Recognition of a DUF2314 domain by a nanobody

A phenylalanine stood at the end of a loop rich in proline and glutamate, offering an aromatic ring among turns and charges. It belonged to the target, a DUF2314 domain-containing protein from Nocardioides, and the binder was a nanobody of 122 residues. Every structure and outcome described here was predicted by a model, and none came from experiment.

Target sequence: MHPSGHNWEGENLKSVVCDHRQVPSNEHGSRDVDFVLGDGEALNREHPRTFEIPSREERERLKPGDLVKLLFEILRPEPEGPFAERMWVEVTEIVGDGYVGSLDNDPQVIRSVRPGGRIEFLPHHVIAIWDDGV

Starting nanobody: QVQLVESGGGSVQPGESLRLSCQASGRSISLFGMAWYRQAPGKQRELVARISYNGRTAYGDSAWGRFTISRDNTRNTVYLQMTSLNVEDTAVYYCNGQDISGLLDDPFQSYWGRGTQVTVSS

The two are predicted to dock like this:
Amino acid sequence: MHPSGHNWEGENLKSVVCDHRQVPSNEHGSRDVDFVLGDGEALNREHPRTFEIPSREERERLKPGDLVKLLFEILRPEPEGPFAERMWVEVTEIVGDGYVGSLDNDPQVIRSVRPGGRIEFLPHHVIAIWDDGV
Amino acid sequence: QVQLVESGGGSVQPGESLRLSCQASGRSISLFGMAWYRQAPGKQRELVARISYNGRTAYGDSAWGRFTISRDNTRNTVYLQMTSLNVEDTAVYYCNGQDISGLLDDPFQSYWGRGTQVTVSS
């Protein structure tokens, strides 16, 4: 269920992590955040035919219990590891223009969050919405 | 499918600058995360810098403040500008890329260049 107790912090409702800043490696006991959420709207805008996402209206009317897919971009990928993980998050709360959710996947390489971990996100982060018929 | 070719390596003296290039072919890298890794003799390969599809960057500890990764999707090329080089920067530098869009059958398909040697000696 939860093989190791990590929780991510410091990610706010913005989709953008510091462009030229790096997380200092001196926070060894704090479980430094090792990912940033990808901007699905930006990817769709740049690649509309090949990177499709749910409509803005759909992404803006999520409710608790809905399941969404987010793109977790790995800040410091290992040489043989992935650059990103696509993981499901269950919406638990609507906060302002955004959401709080619970991570519904076991990460392959990300260590700063675990299943059930708290994920804050915005509609532009959403790259898929679970549909029971698909 | 995707080939990555590094260039721009060579021998320089401490304090000098060098710019590496990674030319991609076969597919556009516009949806790729791209990175530079390096490996000195007897050491593990380590991250130097990475750049996401949209230009967001992160740096390894040894590169912070001295190196800059950038990309030019219209030329299908990634760069590493290295300044203030010192002898500890001597290594083979490798370009690496992965499609993060999920369009590939293998989401962990990683493409590596053959590497370019950088030698810093006094």

Residues were numbered sequentially along each chain, without an antibody numbering scheme. The target's phenylalanine, Phe83, initially met the binder's Ala35, Asn96, Gln98 and Ile100. The nanobody's framework lay along the preceding loop, CDR2 reached the target's Glu73, and CDR1 touched its His47. Each variant was built on the running best and compared with it.

The interaction made by the S30N, L31H variant was predicted to lose strength against the starting design. In CDR1, Leu31 had rested against the target's His47, which Ser30 only grazed. The variant could not be placed reliably, so its new contacts were unknown. Exchanging a nonpolar side chain for a polar ring may have cost that packing, but the two mutations were not tested separately.

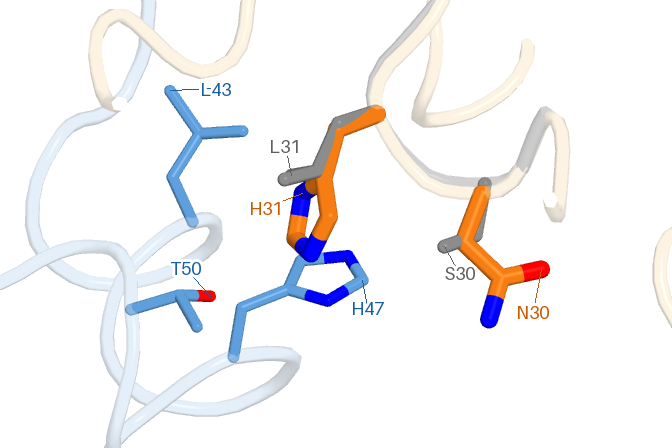
L31H and S30N overlaid on the earlier pose near target Leu43, His47 and Thr50, with old side chains gray, new ones orange and target residues blue. The close-ups each come from a single predicted structure, whose polar contacts are dashed; the text follows the consensus of the predictions, so the two can differ.

Swapping in M34D and F108N left a weaker predicted binder. Phe108 in CDR3 had lain against the target's Pro82 and Gln108, while Met34 in CDR1 scarcely reached its Phe83. No dependable pose emerged. Asparagine lacks the flat face that suits a proline ring, and position 34 usually points into a nanobody's core, where charge is costly, so either change could have been responsible.

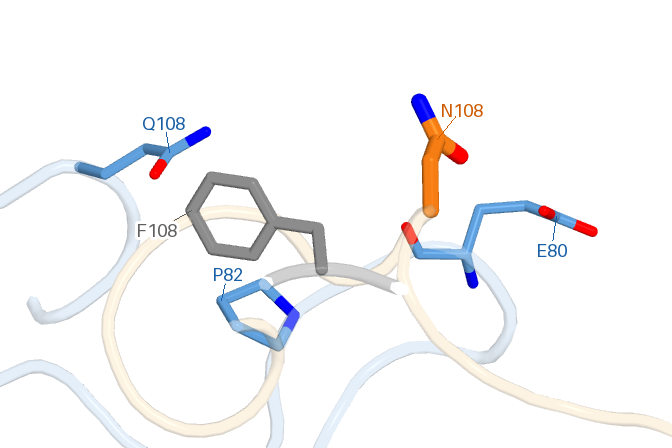
F108N overlaid on the earlier pose near target Glu80, Pro82 and Gln108.

In this model, F108I appeared to leave the nanobody worse at binding the target. The binding geometry again became uncertain, this time from a single mutation. Isoleucine is hydrophobic but branched, which suggested that the contact with the target's Pro82 and Gln108 depended on the ring's shape or reach.

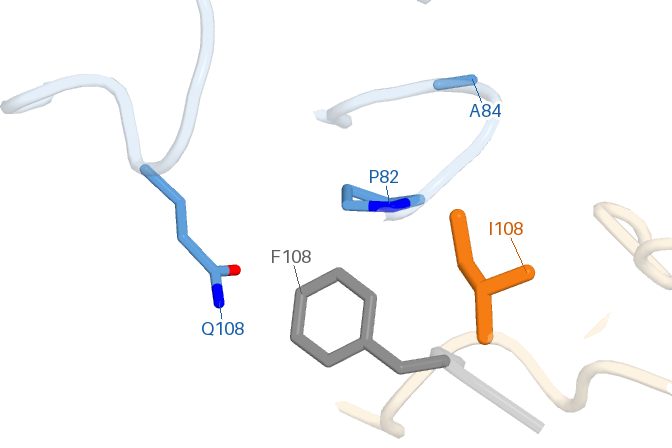
F108I overlaid on the earlier pose near target Pro82, Ala84 and Gln108.

For the Y53L, N96Y variant, predicted binding deteriorated. Tyr53 in CDR2 had hydrogen-bonded to the target's Glu73 and Asp39 backbone and leaned on Leu43, while Asn96 in CDR3 touched Phe83. The model settled on no clear pose. Leucine could not supply the side-chain hydrogen bonds, and a tyrosine at 96 may have crowded the target's ring.

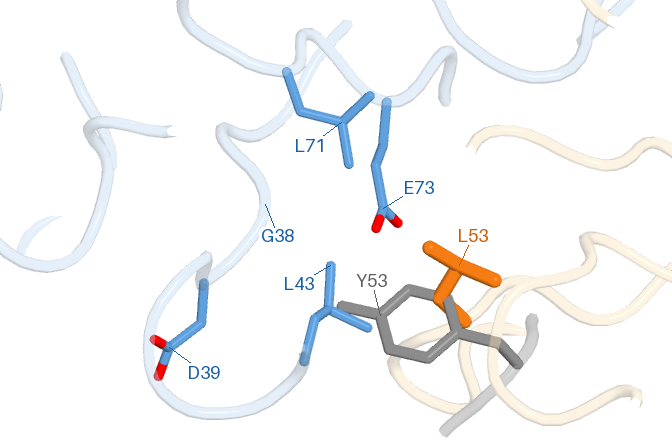
Y53L near target Asp39, Leu43 and Glu73.

The pair L31S and Y53V was predicted to reduce binding. Here too the placement was unreliable. Serine offered the target's His47 less surface than leucine had, and valine had no hydroxyl for its Glu73, so two separate contacts were plausibly weakened together.

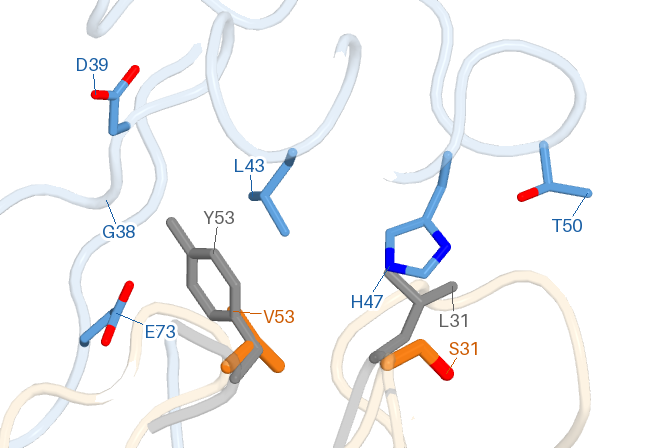
Y53V and L31S overlaid on the earlier pose near target Asp39, Leu43, His47 and Glu73.

The forecast for L31N with Y59S was poorer binding. No trustworthy complex was obtained. Tyr59 in CDR2 had bonded to the target's Arg76 through its backbone, which serine could also do. Suspicion therefore fell on losing Leu31 beside the target's His47, although that mutation was never isolated. The starting design remained the running best.

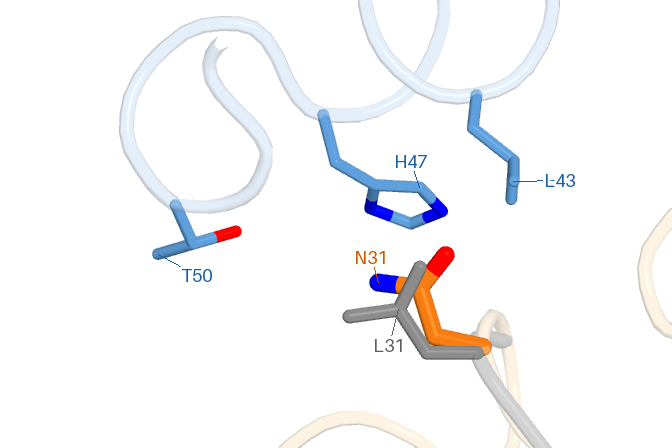
L31N overlaid on the earlier pose near target Leu43, His47 and Thr50.

The interaction made by the Y53S, Y59D variant gained predicted strength over the running best. Ser53 gave up tyrosine's contacts with the target's Asp39 and Leu43 but held Glu73 through both side chain and backbone, an arrangement well suited to a carboxylate. Asp59 retained the backbone bond to the target's Arg76. As the pose shifted, the binder's Asn54 met Asp39, while its Tyr37 lost a bond to the target's Glu78 backbone and its Arg45 left Pro79. Both mutations were carried forward, with the credit undivided.

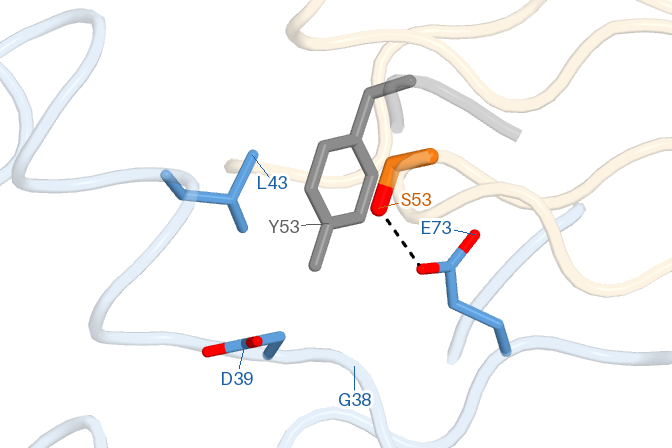
Y53S near target Asp39, Leu43 and Glu73.

Swapping in R56A produced a far stronger predicted binder. This CDR2 position touched the target's Val36 both before and after, so the contacts did not explain the gain. A methyl group may simply have fitted beside valine more easily than a long, charged chain. The mutation joined the running best.

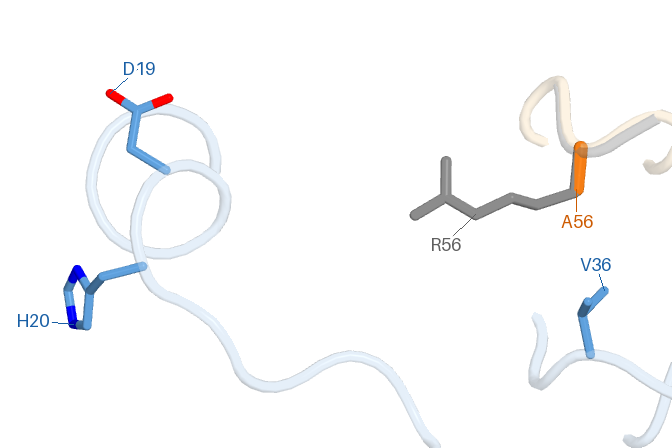
R56A near target Asp19, His20 and Val36.

In this model, S53R with I100D appeared to make binding far worse. Ile100 in CDR3 had nestled among the target's Leu43, Leu71, Glu73, Phe83 and Ala84, with a backbone bond to Arg86. The variant had no credible pose. Aspartate presumably put charge into a largely nonpolar patch beside an acid, while arginine, despite its complementary charge, may have been too long to reproduce Ser53's grip on the target's Glu73.

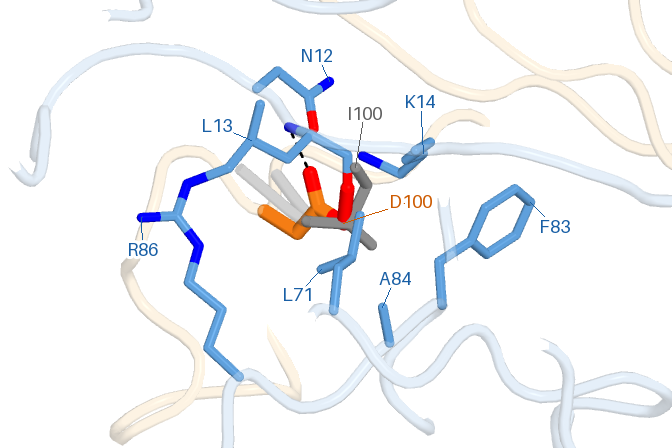
I100D near target Leu71, Phe83, Ala84 and Arg86.

For the I100Y, P107R variant, predicted binding improved. Tyr100 kept contact with the target's Leu71, Phe83 and Ala84 and added a hydrogen bond to Glu73, though it relinquished Leu43 and Arg86. Pro107 in CDR3 had only brushed the target's Arg86, and Arg107 made no lasting contact. The binder's Leu31 gained the target's Leu43 and Phe51, and its Tyr37 gained Phe83, while its Ser101 left Phe51 and its Phe108 left Pro82. Tyrosine's ring and hydroxyl offered the likelier explanation, but the pair was tested, and carried forward, together.

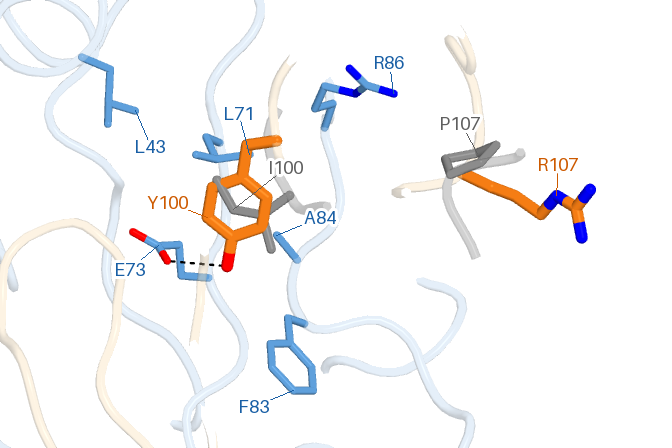
I100Y and P107R with target Leu71, Glu73, Phe83, Ala84 and Arg86.

The pair S28T and S53L was predicted to reduce binding. Position 28 in CDR1 stayed at the fringe of the target's His47. Leu53 reached the target's Leu43 and kept the backbone bond to Glu73, but lost the side-chain bond. Neither the added nonpolar contact nor a new bond from the binder's Tyr100 to the Phe83 backbone appeared to repay the missing hydroxyl.

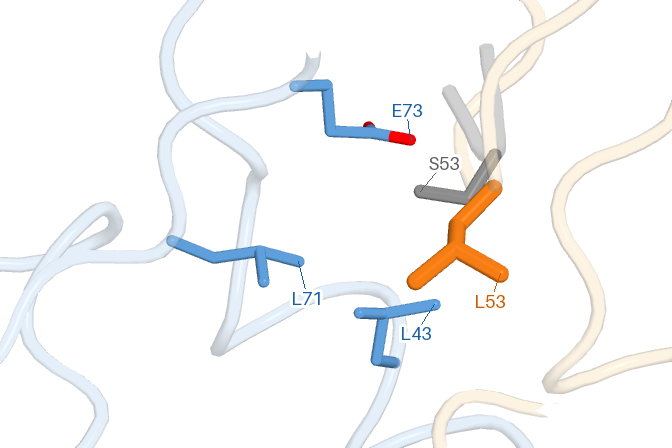
S53L near target Leu43, Leu71 and Glu73.

The forecast for S28L with Y100S was much poorer binding. The model could no longer position the nanobody with confidence. Ser28 had been marginal to the target's His47, whereas Tyr100 had spanned Leu71, Glu73, Phe83 and Ala84. Serine kept a hydroxyl but probably lacked the bulk to fill that patch.

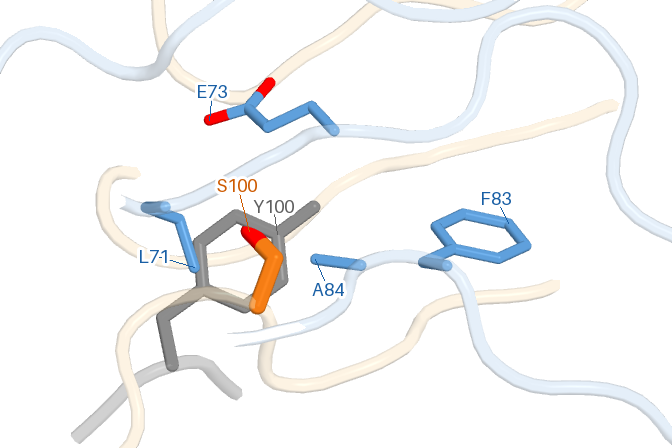
Y100S near target Leu71, Glu73, Phe83 and Ala84.

The interaction made by the N96Q, F108L variant lost predicted strength against the running best. Gln96 touched the target's Phe83 as asparagine had. Phe108 had by then settled against the target's Ala84 and Arg86, and leucine retained only Ala84; the binder's Tyr37 also lost Phe83. An aromatic face can lie along an arginine side chain, and its loss fitted the earlier results at 108, although Gln96 may have contributed.

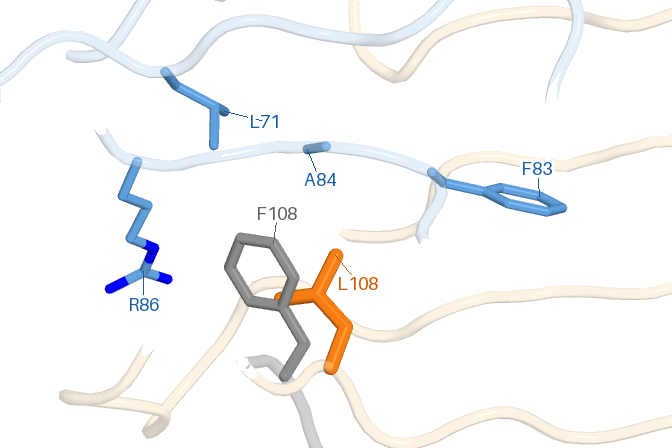
F108L near target Phe83, Ala84 and Arg86.

Swapping in A56L and A58S left a far weaker predicted binder. Leu56 still met the target's Val36. Ala58, also in CDR2, had touched the target's Leu75 and Arg76, whereas Ser58 kept Leu75, bonded to its backbone and lost Arg76. The binder's Asp106 gained a backbone bond to the target's Arg86, but Ser53 lost its hydrogen bonds to Glu73. Extra bulk at 56 may have displaced the loop, consistent with alanine's advantage over arginine, though Ser58 could share the blame.

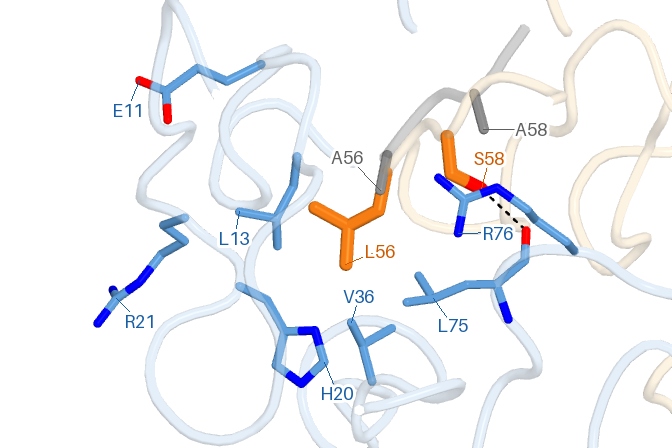
A58S and A56L near target Val36, Leu75 and Arg76.

In this model, Y100D with G102M appeared to leave the nanobody far worse at binding. Asp100 replaced the ring's contacts with a negative charge close to the target's Glu73, a likely repulsion. Met102 in CDR3 just reached the target's Arg86, where glycine had made no stable contact. In the shifted pose, the binder's Asp105 formed a salt bridge with the target's Lys69 and its Phe108 met Gly81 and Pro82. Its Ser30, Leu31 and Tyr37, however, lost their respective contacts with His47, Phe51 and Phe83.

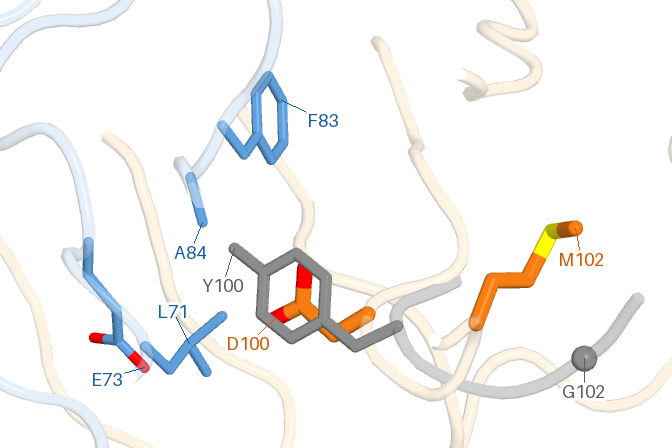
Y100D and G102M near target Leu71, Glu73, Phe83 and Ala84.

For the A35S, S52G variant, predicted binding deteriorated sharply. Ser35 in CDR1 did not maintain alanine's contact with the target's Phe83, and Gly52 in CDR2 hardly reached Glu73, against which serine had rested. The pose moved, separating the binder's Arg50 from Phe83 and breaking Tyr100's bond to Glu73. These small residues apparently helped to seat their larger neighbours, though their effects could not be separated.

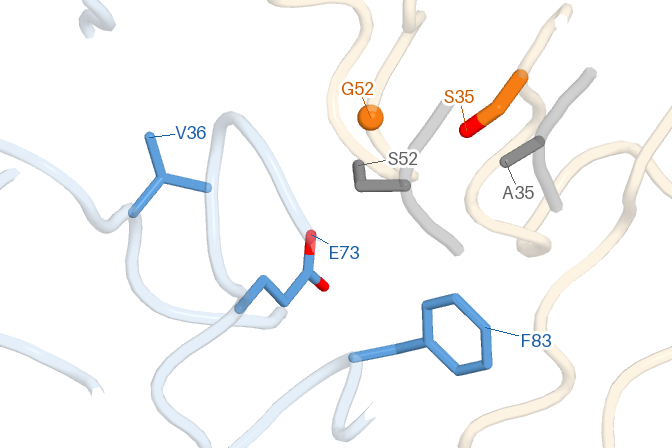
S52G and A35S near target Val36, Glu73 and Phe83.

The pair A58P and D106Y was predicted to reduce binding greatly. Pro58 kept the target's Leu75 but lost Arg76, and the adjacent Asp59 lost its backbone bond to that arginine, perhaps because proline constrained the chain. Asp106 in CDR3 had only skimmed the target's Arg86, whereas Tyr106 spread over Pro82, Glu85, Gln108 and Val109. That broader contact did not rescue the variant.

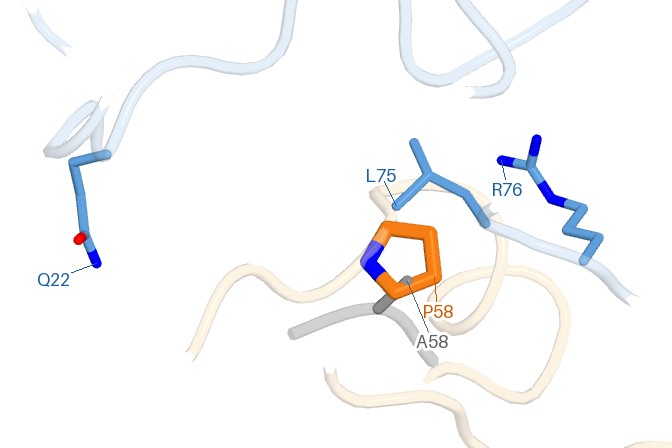
A58P near target Gln22, Leu75 and Arg76.

The best design overall carried Y53S, R56A, Y59D, I100Y and P107R. It was predicted to bind far better than the starting nanobody, with a confidently modelled interface.

Final nanobody: QVQLVESGGGSVQPGESLRLSCQASGRSISLFGMAWYRQAPGKQRELVARISSNGATADGDSAWGRFTISRDNTRNTVYLQMTSLNVEDTAVYYCNGQDYSGLLDDRFQSYWGRGTQVTVSS

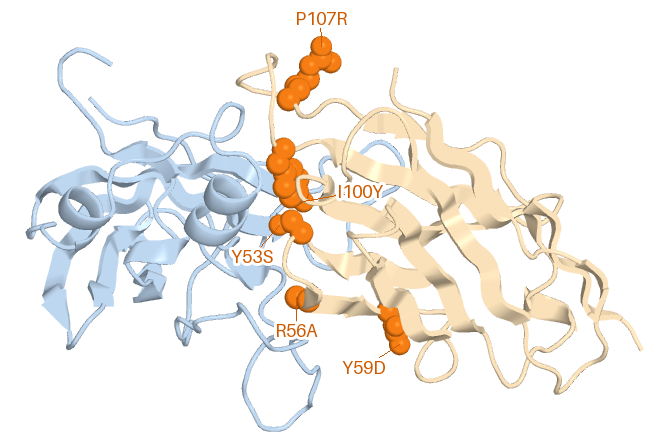
The final complex, with the target pale blue, the binder pale orange and side chains that differ from the start shown as orange spheres.

The predictions favored a binder that satisfied the target's Glu73 and enclosed its Phe83. Glu73 took a salt bridge from the binder's Arg50 and hydrogen bonds from Ser53 and Tyr100, with Ser52 alongside. Phe83 was surrounded by the binder's Ala35, Tyr37, Arg50, Asn96, Gln98 and Tyr100. The binder's Tyr37, Arg45, Leu47 and Asp59 held the target's loop from Arg76 to Pro79.

The preferred side chains were a small hydroxyl-bearing one at 53, a large one with nonpolar surface at 100, best of all tyrosine, and phenylalanine at 108. Alanine suited 35, 56 and 58, and leucine at 31 covered the target's Leu43, His47 and Phe51. The predictions argued against acidic or small residues at 100, aliphatic ones at 53 or 108, polar ones at 31, bulk at 56, and serine or proline at 58. Only the preferences at 56 and 108 had support from single mutations; the rest were inferred from pairs.